Client: The target is a sulfotransferase domain-containing protein from Bacillaceae.

Target sequence: MTTHLKSNIQPFFVNSIAKSGTHLVRPLLEGIPSLKHFAFIYPGKLQQLSEHKLILSKMPSNHFANGHIFYSKEYENMLHTLNLKQIFLYRDPRDIVVSYAYFYMKLKNTPPHRFFIENNMNVKQRLLAFINGFKTDYVYRGDINSWYRNFIEWKYADHVLPITYESLVKSKQSQRKVLAEIIRYLEIENNPERINLLIKNMQENVDPIKSVTFRKGQSGNWKEEFDEKIKKHFKRVAGKLLIELGYEKDYNW

Starting minibinder: SEDAKELLKLIKEMLKYFKFVHDGLDDDEDFQFDFDKFLKLLRKIVRKDFNMFDVVWKLVMDLADDEIKEDVSDYMMDVPKGFELEYLERQQ

Here is the predicted structure of the unmutated complex.
């Protein structure tokens, strides 16, 4: 982009609901000159807060970390103590269900995979399993509503910029608007012409060939995968969640 | 210890399998990983010390190549809930 663009970007955290498009957001952000990925912050057992605080406290300027962190007031307070702004990425929970239904079919011999094979489950039955929840010897998977609600309070938390996967993929124009919002929120640049140049560089940093190859086994479009039976089950379990998120106005979808 | 050496071996094999799937080679070769063996050993270790789950998770993520970290993390997010329930029951 520009070799003279010297940025002193304050460190920040990119938090997402799993399967919400980190594979798109990370290359976009890495298109900002000097910005580098610091760490993937993984969830752990009950005492993860102090470990995460230690790691994140060491994050230098021009770096960001990412993770899939459940909401808690304690975690929100820790990020605020460290002066870390958050970008929170979420996605239509119907598409998350689709993504998981295909994900475990590729990972042979995992407990979810074996459960699906041993019960001769087709794609529709696997979708229902992730909607309703299921249990194996090593895995307890809650229903999509309960699972999703572990994260969603981040959308309303202080010092958090919520963004959606859909707004990033709807069109290049919609993507540019989201990237501009991110740049301004992070206080990376305030000159409109330089913001536009940054956005162009960010968009060019996404490799369409690698993205196509990577997405082939993880394609998710709930409109093509959900039949009327699956819609009925989803509405019962998480129809209200879709309305709360603004993905639907009512149950007539 | 013997369990630690075996666990490290299994982790490396598991990560090779994630890379194999990521690279699209699963149509061309019959390479599979025994996830039950990994989970049984992890369960054995975690039953003795629940804090070891976080240590193992960190090790898995540190060893994973960057391009597979998201898939590895997505799998690992589903692993701990059964162990968490077992641990909490034992605290009563």

Consultant: All the structures and outcomes here are computed, and none has been checked by experiment.

Client: The first trial is Lys81Asn, in binder helix 4, where the lysine rests against target Tyr140. Is it an upgrade over the starting design?

Consultant: Yes, a large predicted upgrade, and it becomes the current lead. Asn81 only grazes target Lys45 and Leu46, so the benefit may come from removing a positive charge near Lys45. Other contacts rearrange too: binder Arg43 and Asp78 gain hydrogen bonds to the backbone of target Asp137 and Tyr140, respectively, while binder Phe83 and Leu85 lose contacts.

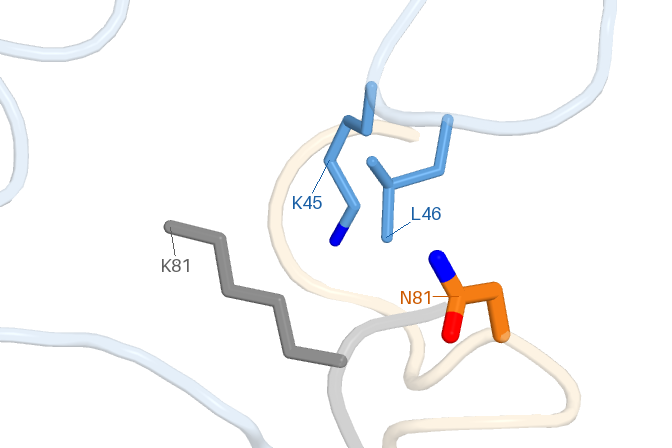
Lys81Asn near target Lys45 and Leu46, with the old binder overlaid on the new pose, the old side chain gray, the new one orange and target residues blue. Here and below, any dashes link polar atoms that lie close in one sampled model; the text counts only contacts that most of the models share.

Client: Also in helix 4, Tyr75 touches target Thr110, and Pro80 lies against target Tyr138, Val139 and Tyr140. Is binding lost with Tyr75Phe/Pro80Tyr?

Consultant: No, it's predicted to improve, so both mutations join the current lead. The pose shifts: Phe75 meets target Tyr104 as well as Thr110, Tyr80 lies against target Lys45, and binder Tyr17 gains a hydrogen bond to the backbone of target Lys106. Phenylalanine may suit its aromatic neighbor, and replacing proline may relax the helix, but neither mutation can be credited alone.

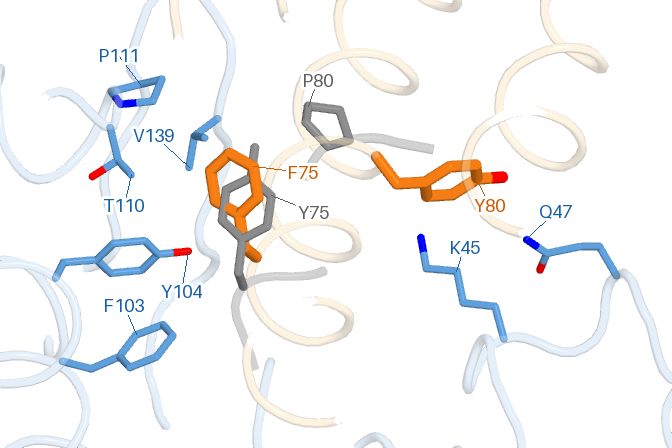
Tyr75Phe/Pro80Tyr with target residues including Lys45, Tyr104 and Thr110.

Client: Phe18 in helix 1 contacts target Leu107, and Asp36 in helix 2 forms a salt bridge with target Arg114. Tell me whether Phe18Ile/Asp36Glu affects binding.

Consultant: In the predictions it doesn't appear to, and the current lead stays. Ile18 hardly reaches Leu107. Glu36 gives up the bridge and hydrogen-bonds to target Tyr138, but approaches the like charge of target Asp137, so gains and losses may cancel.

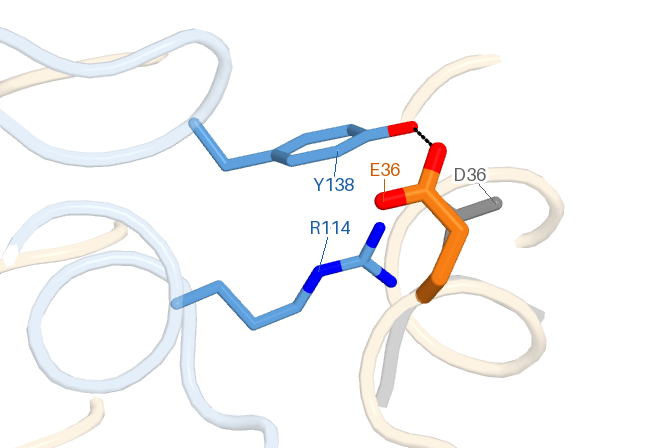
Asp36Glu with target Arg114 and Tyr138.

Client: Asp54 in helix 3 only brushes target Gln47 and Gln48. Does the Asp54Tyr variant outperform the current lead?

Consultant: No, they're predicted to perform alike, so it isn't adopted. The ring settles against target Pro43 and Gln48, while binder Glu70 loses its hydrogen bond to target Thr22. More contact here brings no evident benefit.

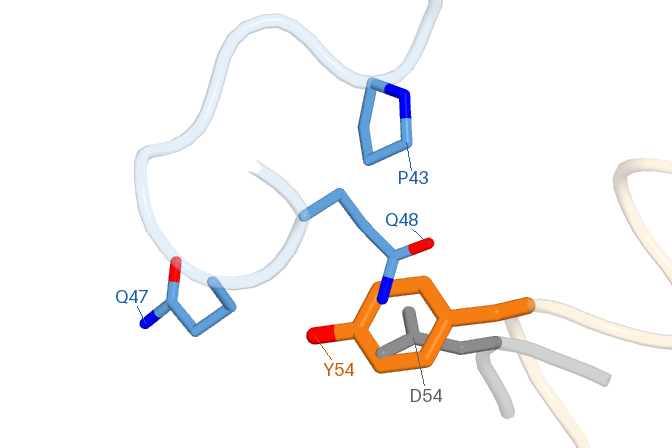
Asp54Tyr with target Pro43, Gln47 and Gln48.

Client: In the current lead, Asn81 hydrogen-bonds to target Lys45 and touches target Tyr140. Asn81Asp: keep or toss?

Consultant: Either, as predicted binding is unaffected; asparagine stays. Asp81 makes a salt bridge with Lys45 and still touches Tyr140. This suggests that a short polar residue in place of the original lysine is enough, with no need for a negative charge.

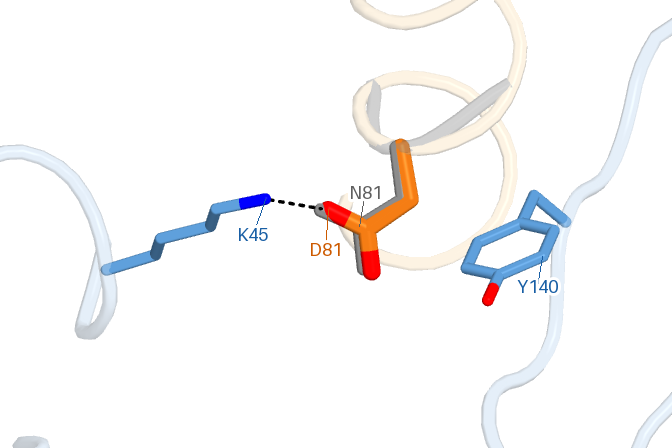
Asn81Asp with target Lys45 and Tyr140.

Client: Tyr17 in helix 1 hydrogen-bonds to the backbone of target Lys106 and Lys108, and leans on Leu107 between them. Is Tyr17Phe an upgrade?

Consultant: No, it's predicted to be a sideways move, and tyrosine stays. Without the hydroxyl those bonds go, but the ring still sits against Leu107 and Lys108, which may be all this position needs.

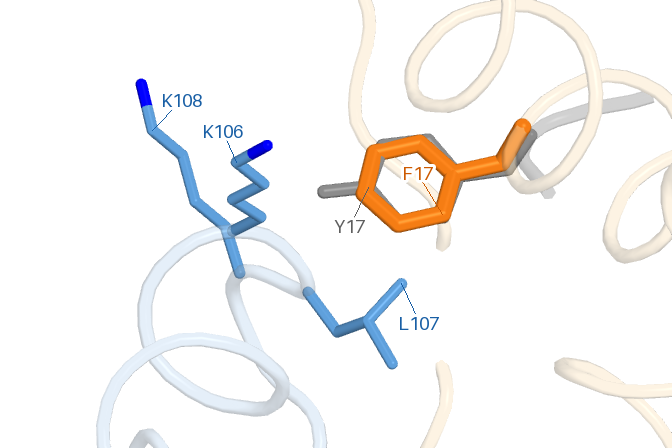
Tyr17Phe with target Lys106, Leu107 and Lys108.

Client: Asp54 skims target Gln47 and Gln48, while Gln91, late in helix 4, has no lasting target contact. Is binding lost with Asp54Tyr/Gln91Leu?

Consultant: No, it's predicted to be preserved, and the current lead stands. Tyr54 touches target Gln48, and Leu91 makes no lasting contact either, so its hydrophobic side chain seems to have nothing to work with.

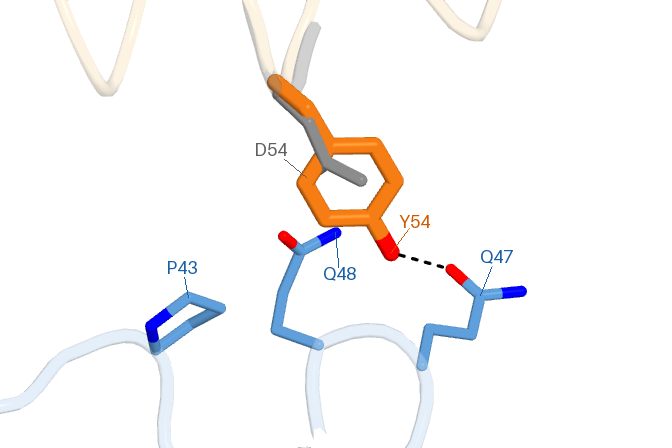
Asp54Tyr with target Pro43, Gln47 and Gln48.

Client: Glu29 sits in a binder loop without a stable target contact, and Asp36 pairs with target Arg114. Tell me whether Glu29Pro/Asp36Glu affects binding.

Consultant: It isn't predicted to, so neither is carried forward. Pro29 doesn't engage the target. Glu36 keeps the Arg114 bridge this time and reaches target Tyr138, but its closeness to negatively charged target Asp137 may offset that.

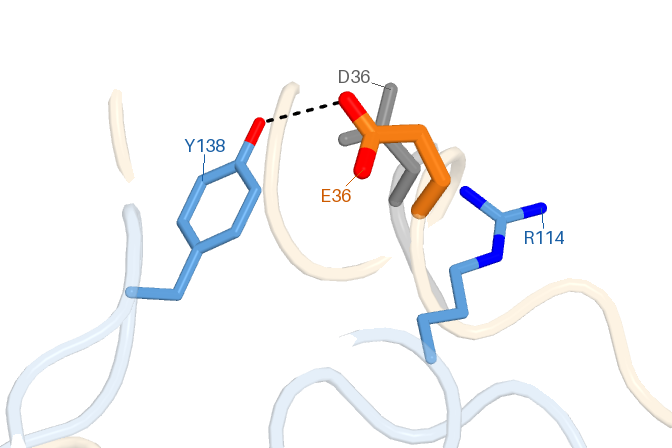
Asp36Glu beside target Arg114 and Tyr138.

Client: Does Asp36Glu alone, replacing the aspartate that pairs with target Arg114, outperform the current lead?

Consultant: No, they're expected to perform alike, and aspartate stays. Glu36 drops the bridge, hydrogen-bonds to target Tyr138 and again nears target Asp137. With or without the bridge, the longer acid seems to offer no net gain.

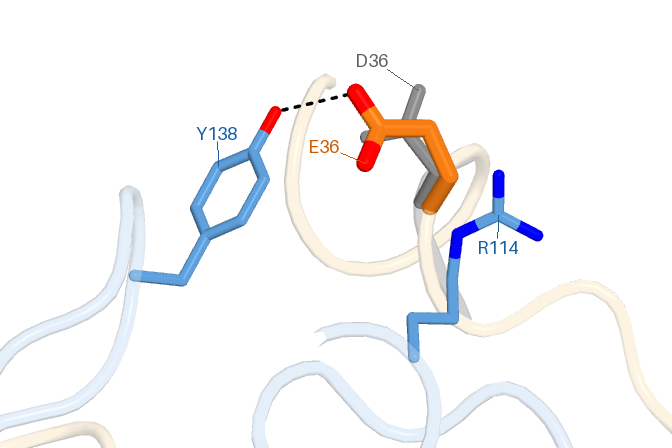
Asp36Glu on its own, with target Arg114 and Tyr138.

Client: Trp57 in helix 3 lies against target Tyr42 and Pro43. Trp57Phe: keep or toss?

Consultant: Either; modelled binding is unaffected, so tryptophan stays. Phe57 touches the same residues, suggesting that a smaller ring covers this patch adequately. The links from binder Asp26 to target Lys106 and binder Glu70 to target Thr22 disappear at no apparent cost.

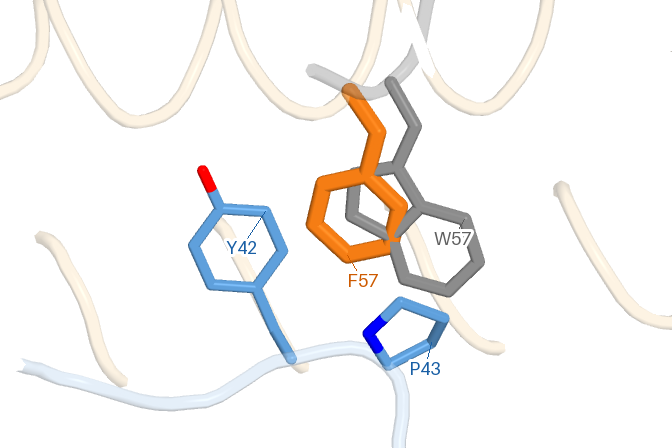
Trp57Phe with target Tyr42 and Pro43.

Client: Is Asp54Tyr/Trp57Phe an upgrade? It replaces both the aspartate near target Gln47 and Gln48 and the tryptophan on target Tyr42 and Pro43.

Consultant: No, the prediction is a sideways move, leaving the current lead in place. Both rings touch Pro43, with Tyr54 also on Gln48 and Phe57 on Tyr42. Some polar contacts elsewhere are lost, and pairing these individually neutral mutations reveals no cooperation.

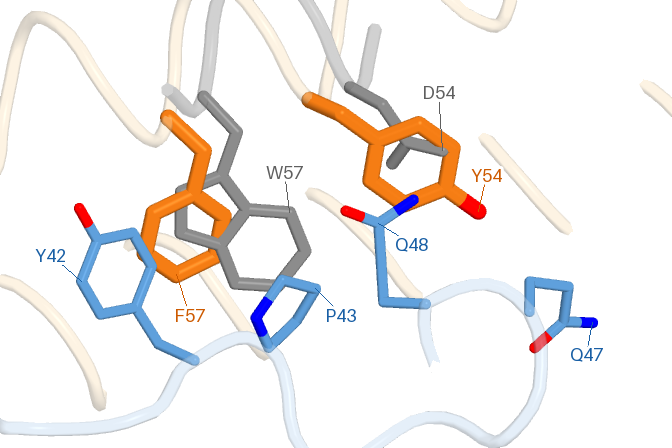
Asp54Tyr/Trp57Phe with target Tyr42, Pro43, Gln47 and Gln48.

Client: Tyr17 bonds to the target backbone at Lys106 and Lys108, and Asp54 makes its faint contact with target Gln47 and Gln48. Is binding lost with Tyr17Phe/Asp54Tyr?

Consultant: No, it's preserved in the model, and the current lead is unchanged. Phe17 rests on target Leu107 and Lys108, and Tyr54 on target Pro43 and Gln48. Each mutation is neutral alone, so there is probably little to cancel out.

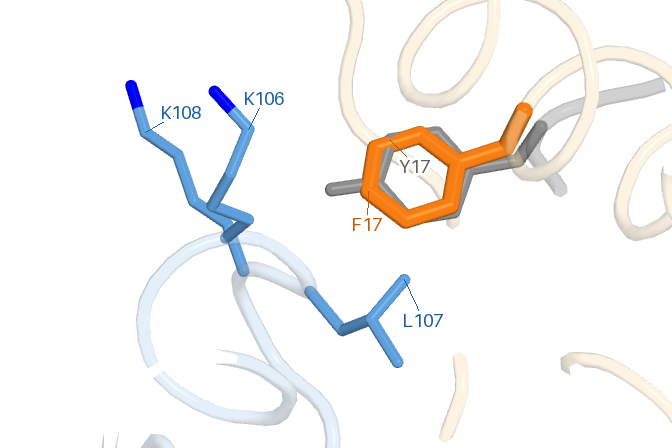
Tyr17Phe beside target Lys106, Leu107 and Lys108.

Client: Tell me whether Tyr17Phe/Trp57Phe affects binding, given that Tyr17 holds the target loop around Leu107 and Trp57 covers target Tyr42 and Pro43.

Consultant: It doesn't appear to in the predictions, so both originals stay. Phe17 loses the hydrogen bonds, but each phenylalanine still occupies its patch. Nonpolar contact seems sufficient at both sites, even when they change together.

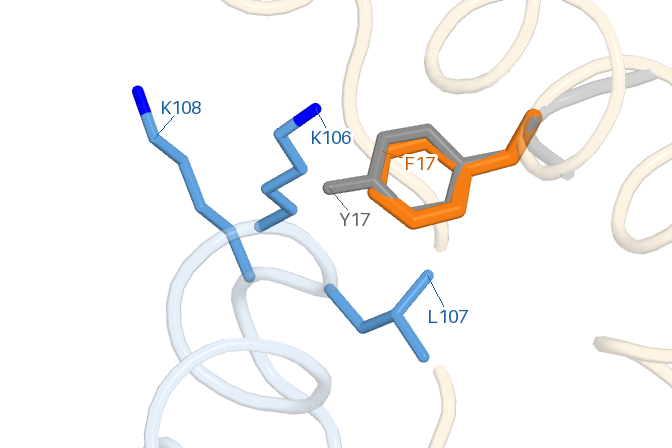
Tyr17Phe with the target segment Lys106, Leu107 and Lys108.

Client: Glu29 has no regular target partner, whereas Trp57 has target Tyr42 and Pro43. Does the Glu29Pro/Trp57Phe variant outperform the current lead?

Consultant: No, their predicted binding is alike, and it isn't taken up. Phe57 keeps both partners and Pro29 finds none. Proline can stiffen a loop, but no benefit shows here.

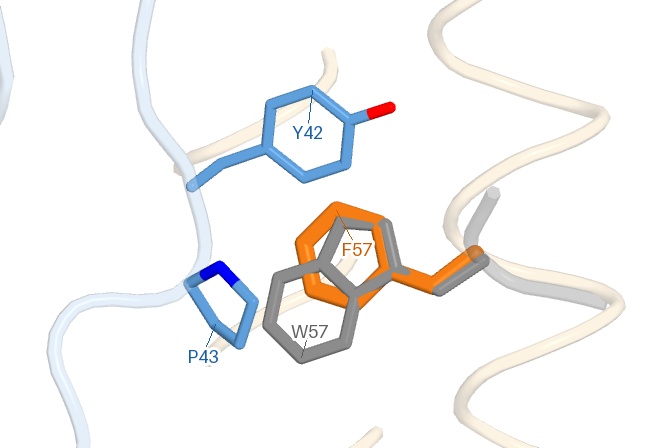
Trp57Phe beside target Tyr42 and Pro43.

Client: Asp65, in the loop before helix 4, makes no consistent target contact. Asp65Pro: keep or toss?

Consultant: Either, since computed binding is unaffected; aspartate stays. Pro65 is also clear of the target, which probably explains the tolerance.

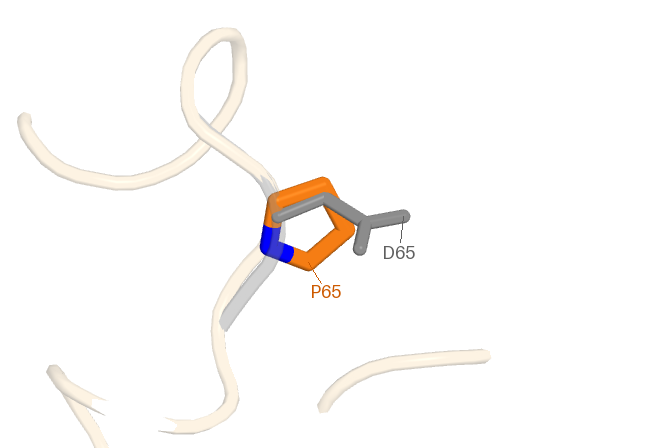
Asp65Pro, with no target residue close enough to be drawn.

Client: In helix 4, Gly82 lightly touches target Tyr138, Val139 and Tyr140, and Leu85 rests on target Lys135 and Tyr140. Is Gly82Pro/Leu85Met an upgrade?

Consultant: No, it's a predicted downgrade, and both are dropped. Pro82 presses more fully against that stretch, while Met85 keeps only Tyr140. Despite new contacts near target Leu46, binder Asn81 loses its hydrogen bond to target Lys45 and binder Glu89 its salt bridge with target Lys135. Proline may distort the helix or crowd the target, though methionine could share the blame.

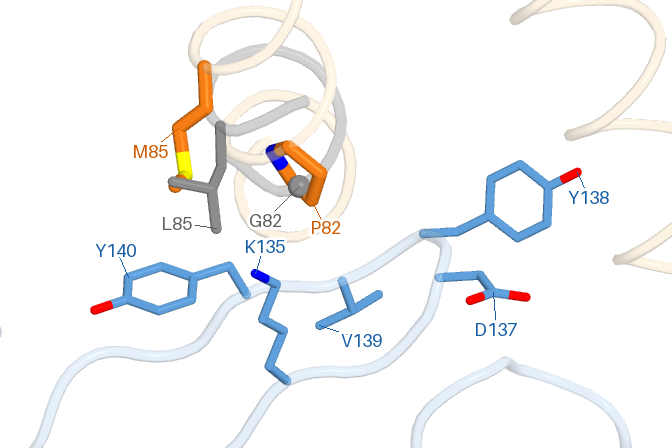
Gly82Pro/Leu85Met with target Lys135, Asp137, Tyr138, Val139 and Tyr140.

Client: Which design is best overall?

Consultant: The current lead, Tyr75Phe/Pro80Tyr/Lys81Asn, which is predicted to bind far better than the start, with a confidently modelled interface.

Final sequence: SEDAKELLKLIKEMLKYFKFVHDGLDDDEDFQFDFDKFLKLLRKIVRKDFNMFDVVWKLVMDLADDEIKEDVSDFMMDVYNGFELEYLERQQ

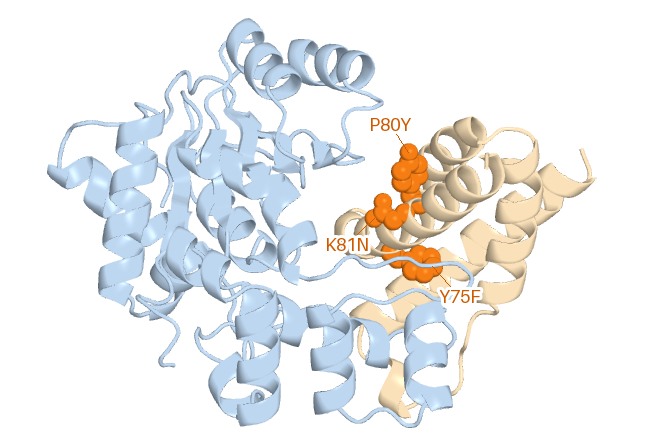
The whole final complex, with the target pale blue, the binder pale orange and side chains that differ from the start as orange spheres.

Client: What does this target want from a binder?

Consultant: The predictions favor an interface built around helix 4. They prefer a short polar residue at binder position 81, either asparagine or aspartate, facing target Lys45. They also favor Phe75 and Tyr80 as a pair, against target Tyr104 and Lys45, respectively.

In the model, the binder's acids meet the target's positive charges: Asp66 with Arg26, Asp71 and Asp74 with Lys19, Asp78 with Arg141, Glu84 with Lys45, and Glu89 with Lys135. No trial mutates these, so their individual worth is unknown.

Aromatic residues at binder positions 17 and 57 cover target Leu107 and the Tyr42–Pro43 patch, and phenylalanine serves at both. Either acid suits binder position 36, while the mutations tried at 29, 54, 65 and 91 bring no evident gain. The predictions argue against lysine at 81, and against combining proline at 82 with methionine at 85.